# An antibody Fv against Arabidopsis SUMO3

The starting design is an antibody Fv modelled against a helix and the adjoining loop of small ubiquitin-related modifier 3 (SUMO3) from Arabidopsis thaliana. Every structure and outcome here comes from a predictive model, with nothing measured in a lab.

Target: MSNPQDDKPIDQEQEAHVILKVKSQDGDEVLFKNKKSAPLKKLMYVYCDRRGLKLDAFAFIFNGARIGGLETPDELDMEDGDVIDACRAMSGGLRANQRQWSYMLFDHNGL

Starting design: VH: QVQLQESGPGLVKPSQTLSLTCSFSGFSINDSLYDSGWIRQPSGKGLEWLAYISSRGSTTYNPSLKSRLTISKDTSKNQVSLKITSVTAADTAVYFCARIRNGVIDYWGQGTLVTVSS VL: DIQMTQSTSSLSASVGDRVTITCRASQRIDDLLAWYQQKPGKAVKLLIYYADILESGVPSRFSGSGSGTDYTLTISSLQQEDFATYFCQQAYSSTPTFGQGTKLEIK

Backbone model:
Amino acid sequence: MSNPQDDKPIDQEQEAHVILKVKSQDGDEVLFKNKKSAPLKKLMYVYCDRRGLKLDAFAFIFNGARIGGLETPDELDMEDGDVIDACRAMSGGLRANQRQWSYMLFDHNGL
Amino acid sequence: QVQLQESGPGLVKPSQTLSLTCSFSGFSINDSLYDSGWIRQPSGKGLEWLAYISSRGSTTYNPSLKSRLTISKDTSKNQVSLKITSVTAADTAVYFCARIRNGVIDYWGQGTLVTVSS
Amino acid sequence: DIQMTQSTSSLSASVGDRVTITCRASQRIDDLLAWYQQKPGKAVKLLIYYADILESGVPSRFSGSGSGTDYTLTISSLQQEDFATYFCQQAYSSTPTFGQGTKLEIK
Repeated sequence: MSNPQDDKPIDQEQEAHVILKVKSQDGDEVLFKNKKSAPLKKLMYVYCDRRGLKLDAFAFIFNGARIGGLETPDELDMEDGDVIDACRAMSGGLRANQRQWSYMLFDHNGL
Repeated sequence: QVQLQESGPGLVKPSQTLSLTCSFSGFSINDSLYDSGWIRQPSGKGLEWLAYISSRGSTTYNPSLKSRLTISKDTSKNQVSLKITSVTAADTAVYFCARIRNGVIDYWGQGTLVTVSS
Repeated sequence: DIQMTQSTSSLSASVGDRVTITCRASQRIDDLLAWYQQKPGKAVKLLIYYADILESGVPSRFSGSGSGTDYTLTISSLQQEDFATYFCQQAYSSTPTFGQGTKLEIK
């Protein structure tokens, strides 16, 4: 028991992860490690925040469908290397359900 | 360099109105990425969120204090102000202004002590 | 309101120690949790946001973990400058609330 675990990198993860690519319209790609059971809204948040942008600055598209943020990789049957397209949103680019999942991340009056 | 500087009276008598101003430099309070807000900390106690105001002027108040609080901004001076009416000794605290980025406070002022005393 | 509980108000440790500070929310907060460091006479500093994301410029010995209602700040090898008070804060609701703080003291 202990010797094989001592000789290997110990995987401390109890949950499966997926490596996803987020690709912008200008061709930049960023890799994210996401729990398969966790909502994608965190990935969307981090992508925007690191660019100095508000959360509603991008629409995120997977397999031609817009991600609302509450979906998980398991629900969307995502695999390592799958691509999420980040597209600059038109004014008010988030869907109504996305606007309700965090009160402090959005100005509810600013659309 | 981002800097936040609180300005306040130091000493306020009970039942009066406490007025605080935060001067911001290194960014604009009209930048749509940032909200601005106020937090306080009574001596030896935890932090209490008071109010925040968005770049567009939308306001949110701590419900337990809402009837006594007013937050406002002066974009020409790059300042945000807080008023607390009808103060008591319970309002004695260090008051901090804050810059809010996507729901988290990424810069705090150094704080200003306000004492409510007869 | 969402109550944030830091069950340990004070913790003693030595330079080089691994330190863990816990924070519990009264309901699920979707990992919308930040950690702050407060030292007397200095501005409060953001360390971690969204439960486990390190703020730019914060040393890599700081890390966050947790989900649901239970969250943890870890300092992997304590330095002299890390003696401070640490607060968690939920950013899930429109009325953000803070934990009571955990003061990390020199042993």

Numbering is sequential along each chain. Binder residues carry the prefix VH or VL, and unprefixed residues belong to the target.

VL covers the target helix. VL D30 and VL D52 form salt bridges with K41 and K42 respectively, VL Y49 and VL Y50 lie against Y45, and VL I53 meets K42 and V46. From CDR-H3, VH R101 pairs with D49, while VH N102 hydrogen-bonds to Y45, D49 and the L53 backbone. VH L33 rests on the G52–K54 loop, and VH R56 and VL P96 reach the target's C-terminal tail.

Each variant is built on and compared with the reference, the best design so far.

## CDR-H1, CDR-H2 and the VL loops

VH S54D + VL I29V changes residues in CDR-H2 and CDR-L1 that have no lasting target contact. Predicted affinity is essentially unchanged, and the reference stays. Neither new residue engages the target, although the pose shifts and VH N102 trades Y45 for K54 and L55.

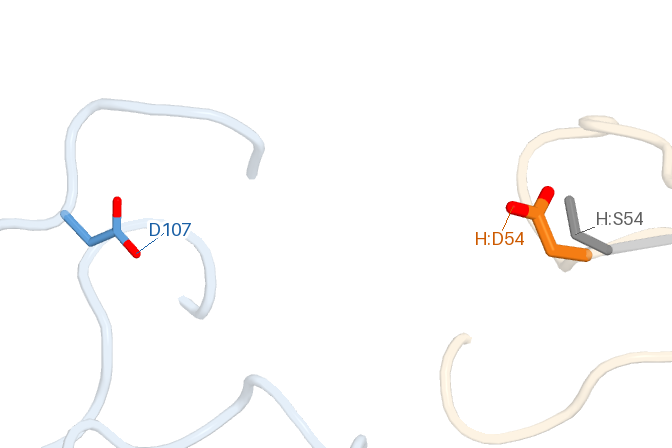
VH S54D is shown with target D107, with the old side chain in gray, the new one in orange and the target in blue. Dashes in these pictures mark polar contacts in a single prediction; only those that persist from model to model count as bonds in the text.

VH S32E + VL Y92D replaces a CDR-H1 serine that grazes K54 and a CDR-L3 tyrosine that grazes Y103. The pair is computed to be favorable and becomes the reference. VH E32 gains a backbone hydrogen bond with K54, while VL D92 still only brushes Y103. Added negative charge plausibly suits this lysine-rich surface, but neither replacement is tested alone.

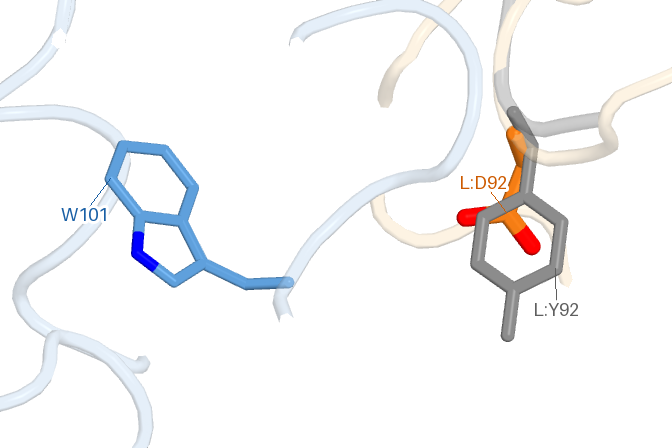
VL Y92D is shown with target W101.

VL D30N + VL D31G removes two CDR-L1 acids, the first bridging to K41 and the second without a regular partner. Predicted affinity decreases, and both are dropped. In a different pose, VL N30 rests against P39 and VL G31 skims K42. The lost charge or the flexibility of glycine may be responsible.

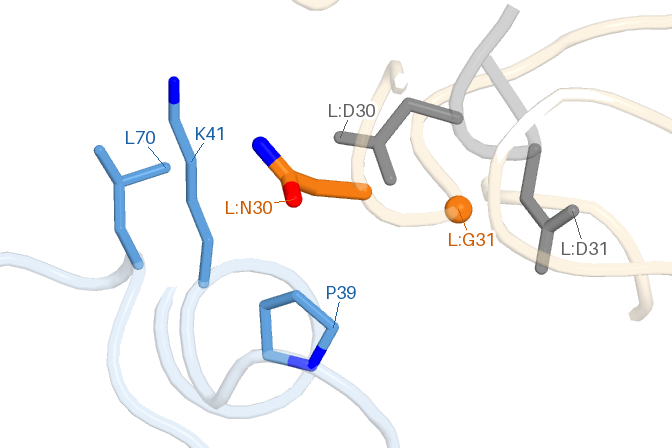
VL D30N + VL D31G is shown with target P39, K41 and L70.

VH E32Q + VH R56M alters the glutamate bonded to K54 and a CDR-H2 arginine that has no stable contact in this reference. The variant is expected to be a weaker binder and is set aside. VH Q32 only grazes K54, and VH M56 finds no partner. This fits a benefit from an acid near K54, though the methionine could also contribute.

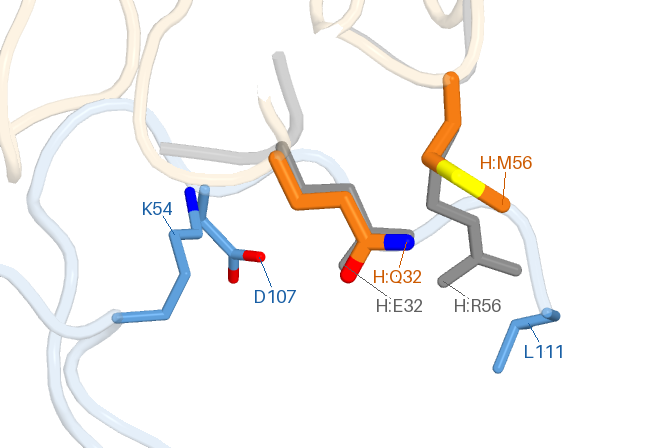
VH E32Q + VH R56M is shown with target K54, D107 and L111.

VH R56K + VL S93D changes the same free arginine and a CDR-L3 serine that brushes Y103. It is predicted to be harmless, without gain, and is not kept. The pose shifts, placing VH K56 near the like-charged R95 and VL D93 lightly against M104 and F106. New tail contacts from VH Y52 bring no net benefit.

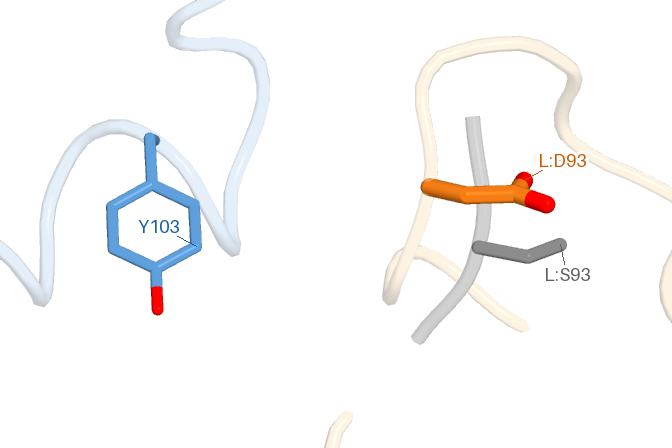
VL S93D is shown with target Y103.

VH R56K + VL D92Y pairs that lysine with a return to tyrosine, where the aspartate skims Y103. The predicted effect is negative, so the reference stands. VL Y92 lies loosely along Y103–L105, VH K56 is unengaged, and VH L33 loses K54. Since the lysine is tolerated in the previous variant, losing the aspartate is the likelier cause.

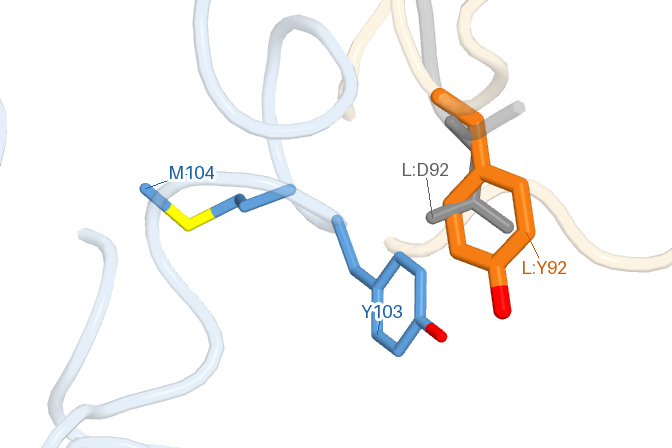
VL D92Y is shown with target Y103 and M104.

## The VL face on the target helix

VL D52Y + VL A91F puts aromatic rings in place of the CDR-L2 acid paired with K42 and a CDR-L3 alanine resting on M104. Predicted affinity decreases sharply, and the variant is discarded. The model cannot place it reliably, so its contacts are unknown. A broken salt bridge, crowding by the rings, or both could account for this.

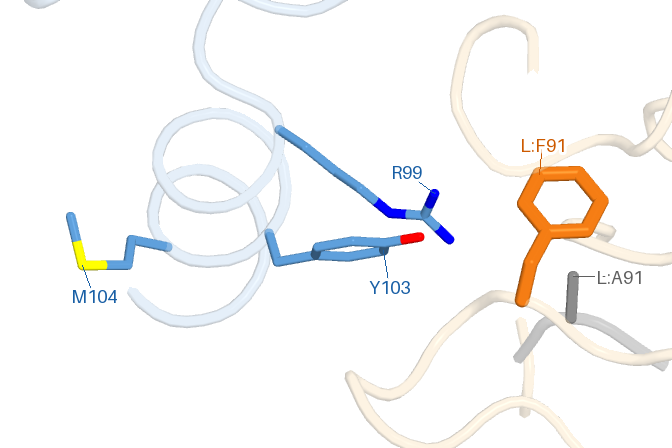
VL A91F is shown with target R99, Y103 and M104.

VL Y49R + VL Y50Q replaces the tyrosines lying against Y45. Framework residue VL Y49 also hydrogen-bonds to D49, and VL Y50 in CDR-L2 has a backbone hydrogen bond with K42. The pair is computed to be highly unfavorable and is dropped. No dependable binding arrangement emerges, suggesting that flexible polar side chains cannot stand in for this aromatic surface.

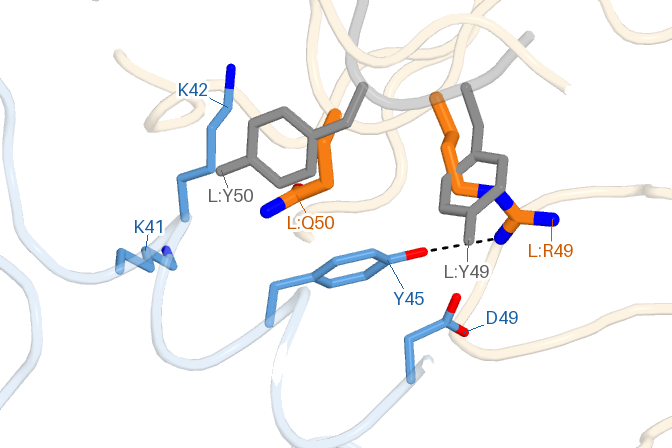
VL Y49R + VL Y50Q is shown with target K41, K42, Y45 and D49.

VH R56K + VL A91L swaps the unengaged arginine and enlarges the alanine that touches M104. This variant is expected to be a stronger binder and becomes the reference. The Fv adopts a different pose, in which neither new residue holds a target contact. Direct contacts therefore do not explain the gain.

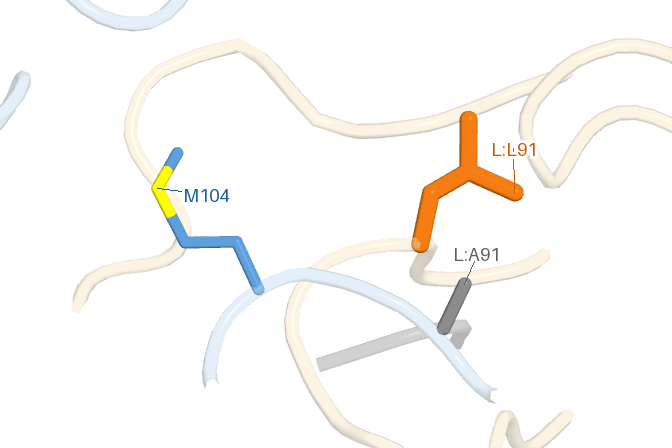
VL A91L is shown with target M104.

VL Y50E + VL P96V changes the tyrosine that meets Y45 and K42, along with a CDR-L3 proline now clear of the target. It is predicted to be very harmful and is not carried forward. The model finds no trustworthy pose. Loss of the ring against Y45 is the probable cause, as both variants lacking VL Y50 fare alike, though neither isolates it.

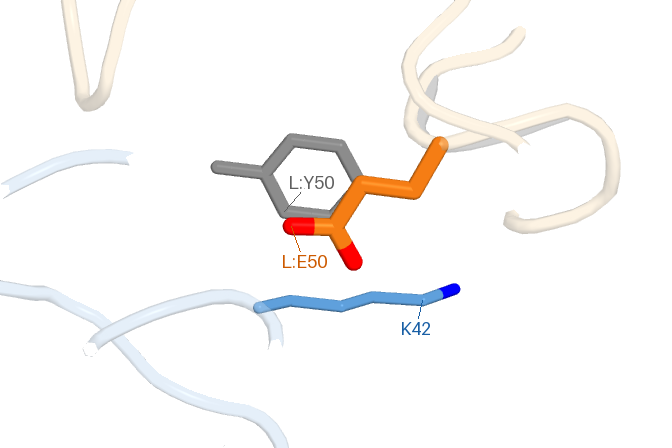
VL Y50E is shown with target K42, with the old binder laid onto the new pose.

VH S54N + VL D30N replaces a free CDR-H2 serine and an aspartate that now sits against P39 instead of bridging to K41. Predicted affinity increases, making this the new reference. The pose shifts and VL N30 lies against K41, while VH N54 stays off the target. With no salt bridge left to lose, neutralizing VL D30 may cost little, but the source of the gain is unresolved.

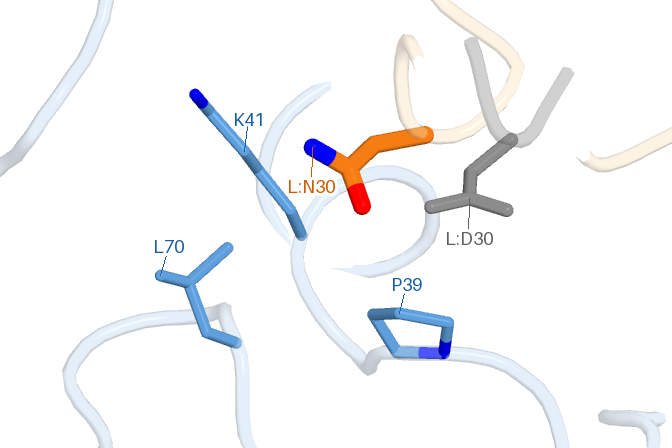
VL D30N is shown with target P39, K41 and L70.

## CDR-H3 and the surrounding loops

VH N102Y + VH G103V enlarges two CDR-H3 residues. The asparagine now hydrogen-bonds to the backbone of L53 and L55 and nestles against K54, while the glycine has no partner. The predicted effect is strongly negative, and the reference stays. VH Y102 bonds to the backbone of C48, D49 and L53, and VH V103 meets Y45, but the L55 bond and the hold of VL Y49 on D49 are lost. The added bulk probably displaces a better-fitting polar network.

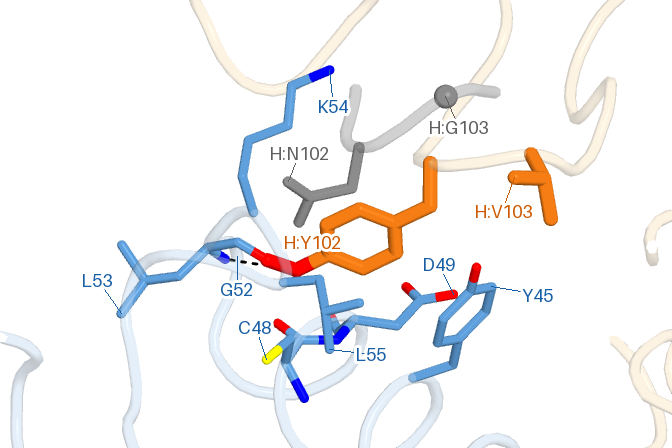
VH N102Y + VH G103V is shown with target Y45, C48, D49 and G52–L55.

VH T60Y + VL I53Y replaces a free CDR-H2 threonine and the CDR-L2 isoleucine touching V46. The pair is computed to be unfavorable and is left behind. VH Y60 reaches Y103 and VL Y53 covers K42 and V46, but VL Y49 loses D49 and VL Y50 loses its bond with K42. VH K56 also approaches the like-charged K54 and R99. The larger rings may unseat the Fv from the helix.

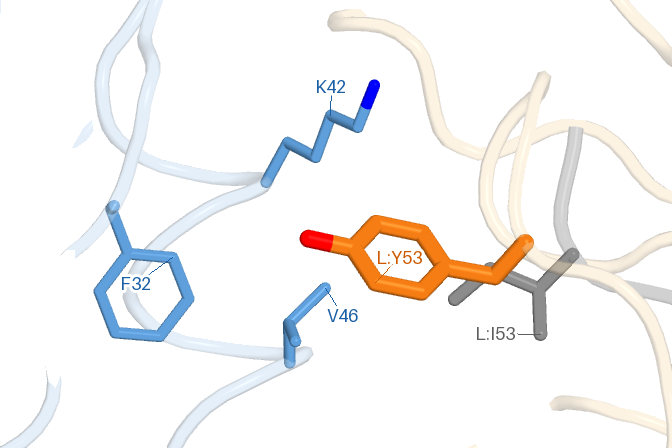
VL I53Y is shown with target F32, K42 and V46.

VH T60S + VL P96S puts serine at two positions without lasting contacts. The predicted effect is neutral, leaving the reference in place. Neither serine engages the target. In a shifted pose, VH R101 exchanges its D49 salt bridge for a bond to the N109 backbone, so gains and losses may cancel.

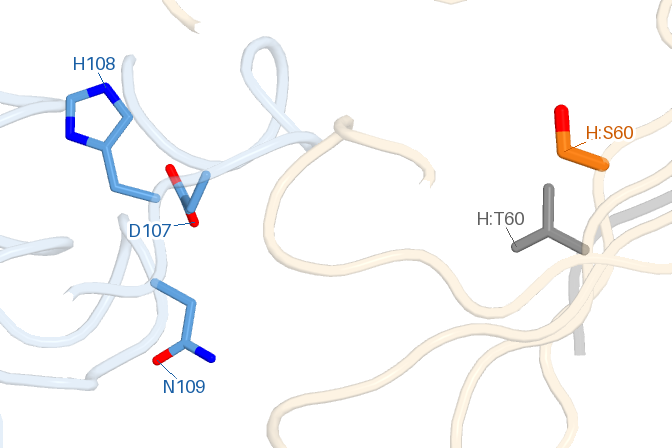
VH T60S is shown with target D107, H108 and N109.

VH G103F + VL D92Y changes the free CDR-H3 glycine and an aspartate that now forms a salt bridge with K41. The variant is expected to be a much weaker binder and is discarded. VH F103 contacts Y45, L55 and the tail, and VL Y92 meets H108 and N109. These additions apparently cannot repay the loss of the K41 bridge and the bond from VH N102 to L55.

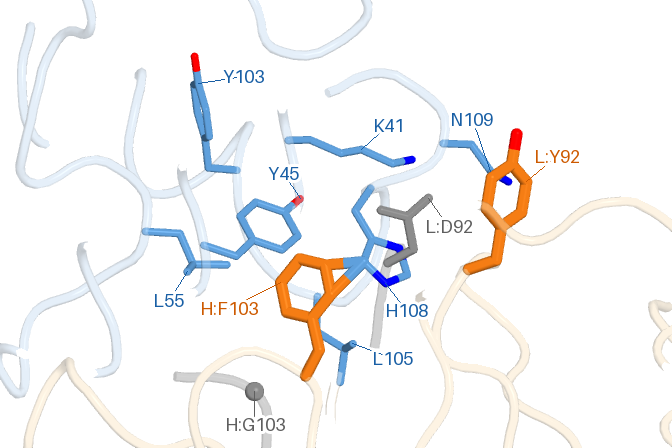
VH G103F + VL D92Y is shown with target K41, Y45, L55 and tail residues including H108.

VL N30D + VL P96V restores aspartate where asparagine lies against K41 and replaces the unengaged proline. Predicted affinity holds about level, and the reference is retained. VL D30 returns to P39, and VL V96 skims R99. This suggests that VL N30 is not essential, unless the valine masks its loss.

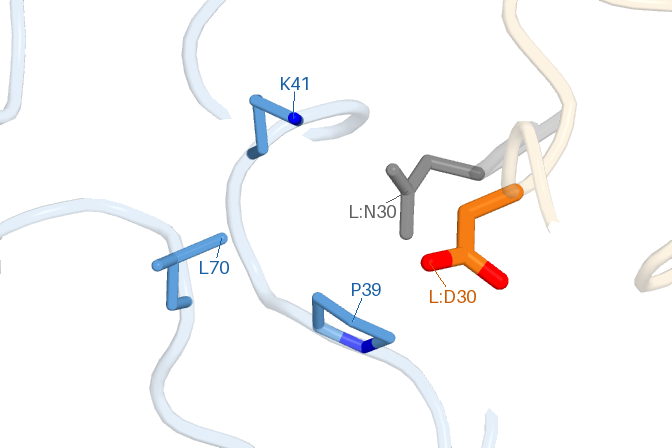
VL N30D is shown with target P39, K41 and L70.

VH N102Y + VL N30D replaces the asparagine bonded to the L53 and L55 backbone and the one touching K41. Predicted affinity decreases steeply, and neither replacement is kept. VH Y102 retains the L53 bond but leaves L55 for Y45, C48 and D49. VL D30 sits on P39, and VL Y49 again loses its D49 bond. Because VL N30D is tolerated in the previous variant, the tyrosine is the likely cause.

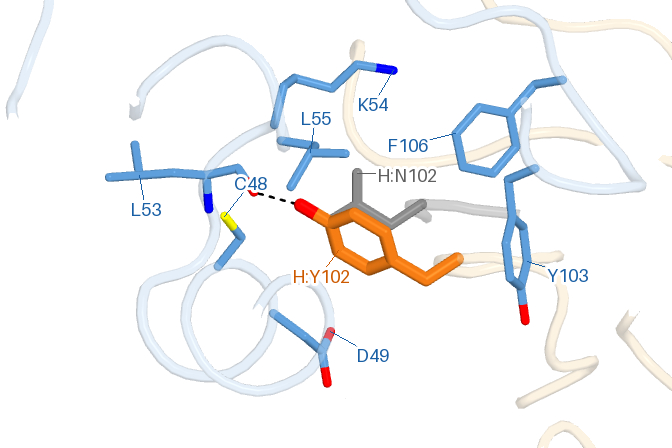
VH N102Y is shown with target C48, D49, L53–L55, Y103 and F106.

VH S58Y + VL D92W replaces a free CDR-H2 serine and the aspartate paired with K41. It is predicted to be very harmful, and the reference stands. VH Y58 touches Y103, while VL W92 lies against K41 and L70 and has a backbone hydrogen bond with H108. Every variant exchanging VL D92 for an aromatic residue loses ground, which points to a preference for a small acid here.

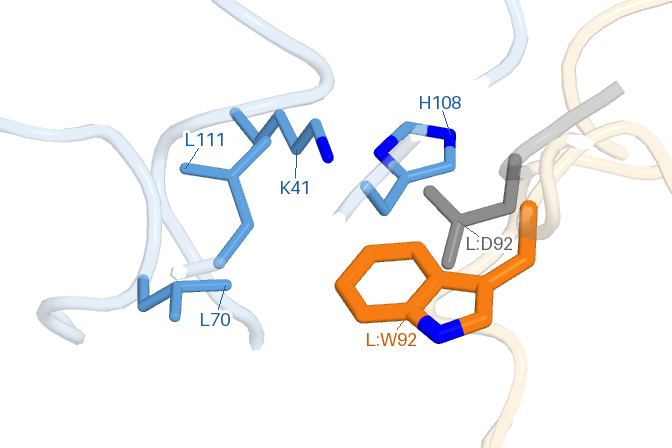
VL D92W is shown with target K41, L70, H108 and L111.

## The whole interface

The best design carries VH S32E + VH S54N + VH R56K + VL D30N + VL A91L + VL Y92D. Its interface is confidently modelled, and it is expected to be a much stronger binder than the starting design.

Final design: VH: QVQLQESGPGLVKPSQTLSLTCSFSGFSINDELYDSGWIRQPSGKGLEWLAYINSKGSTTYNPSLKSRLTISKDTSKNQVSLKITSVTAADTAVYFCARIRNGVIDYWGQGTLVTVSS VL: DIQMTQSTSSLSASVGDRVTITCRASQRINDLLAWYQQKPGKAVKLLIYYADILESGVPSRFSGSGSGTDYTLTISSLQQEDFATYFCQQLDSSTPTFGQGTKLEIK

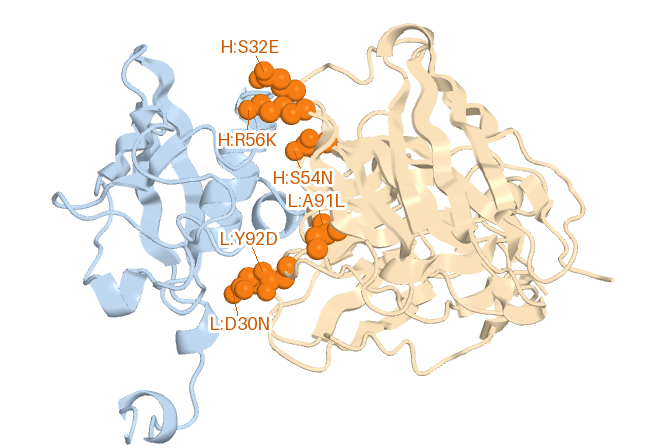
The final complex is shown with the target in pale blue, the binder in pale orange and the side chains that differ from the start as orange spheres.

The predictions favor acids facing the lysines of the target helix: VL D92 at K41, and VL D31 and VL D52 at K42. Beside them, they favor aromatic and compact hydrophobic side chains, with VL Y50 and VL L32 on Y45, VL I53 on V46, and VL Y49 sharing D49 with the positive VH R101. At the adjoining loop, they favor VH L33 against G52 and L53, and a small amide at VH N102 that bonds to the L53 and L55 backbone, followed by glycine at VH G103.

Because the replacements come in pairs, these preferences are inferences. The predictions argue against removing the VL tyrosines, trading lysine-paired acids for rings, or adding bulk at the CDR-H3 tip. Extra contacts with the target's tail repeatedly come without any predicted gain, so preserving the fit to the helix and loop appears to matter more.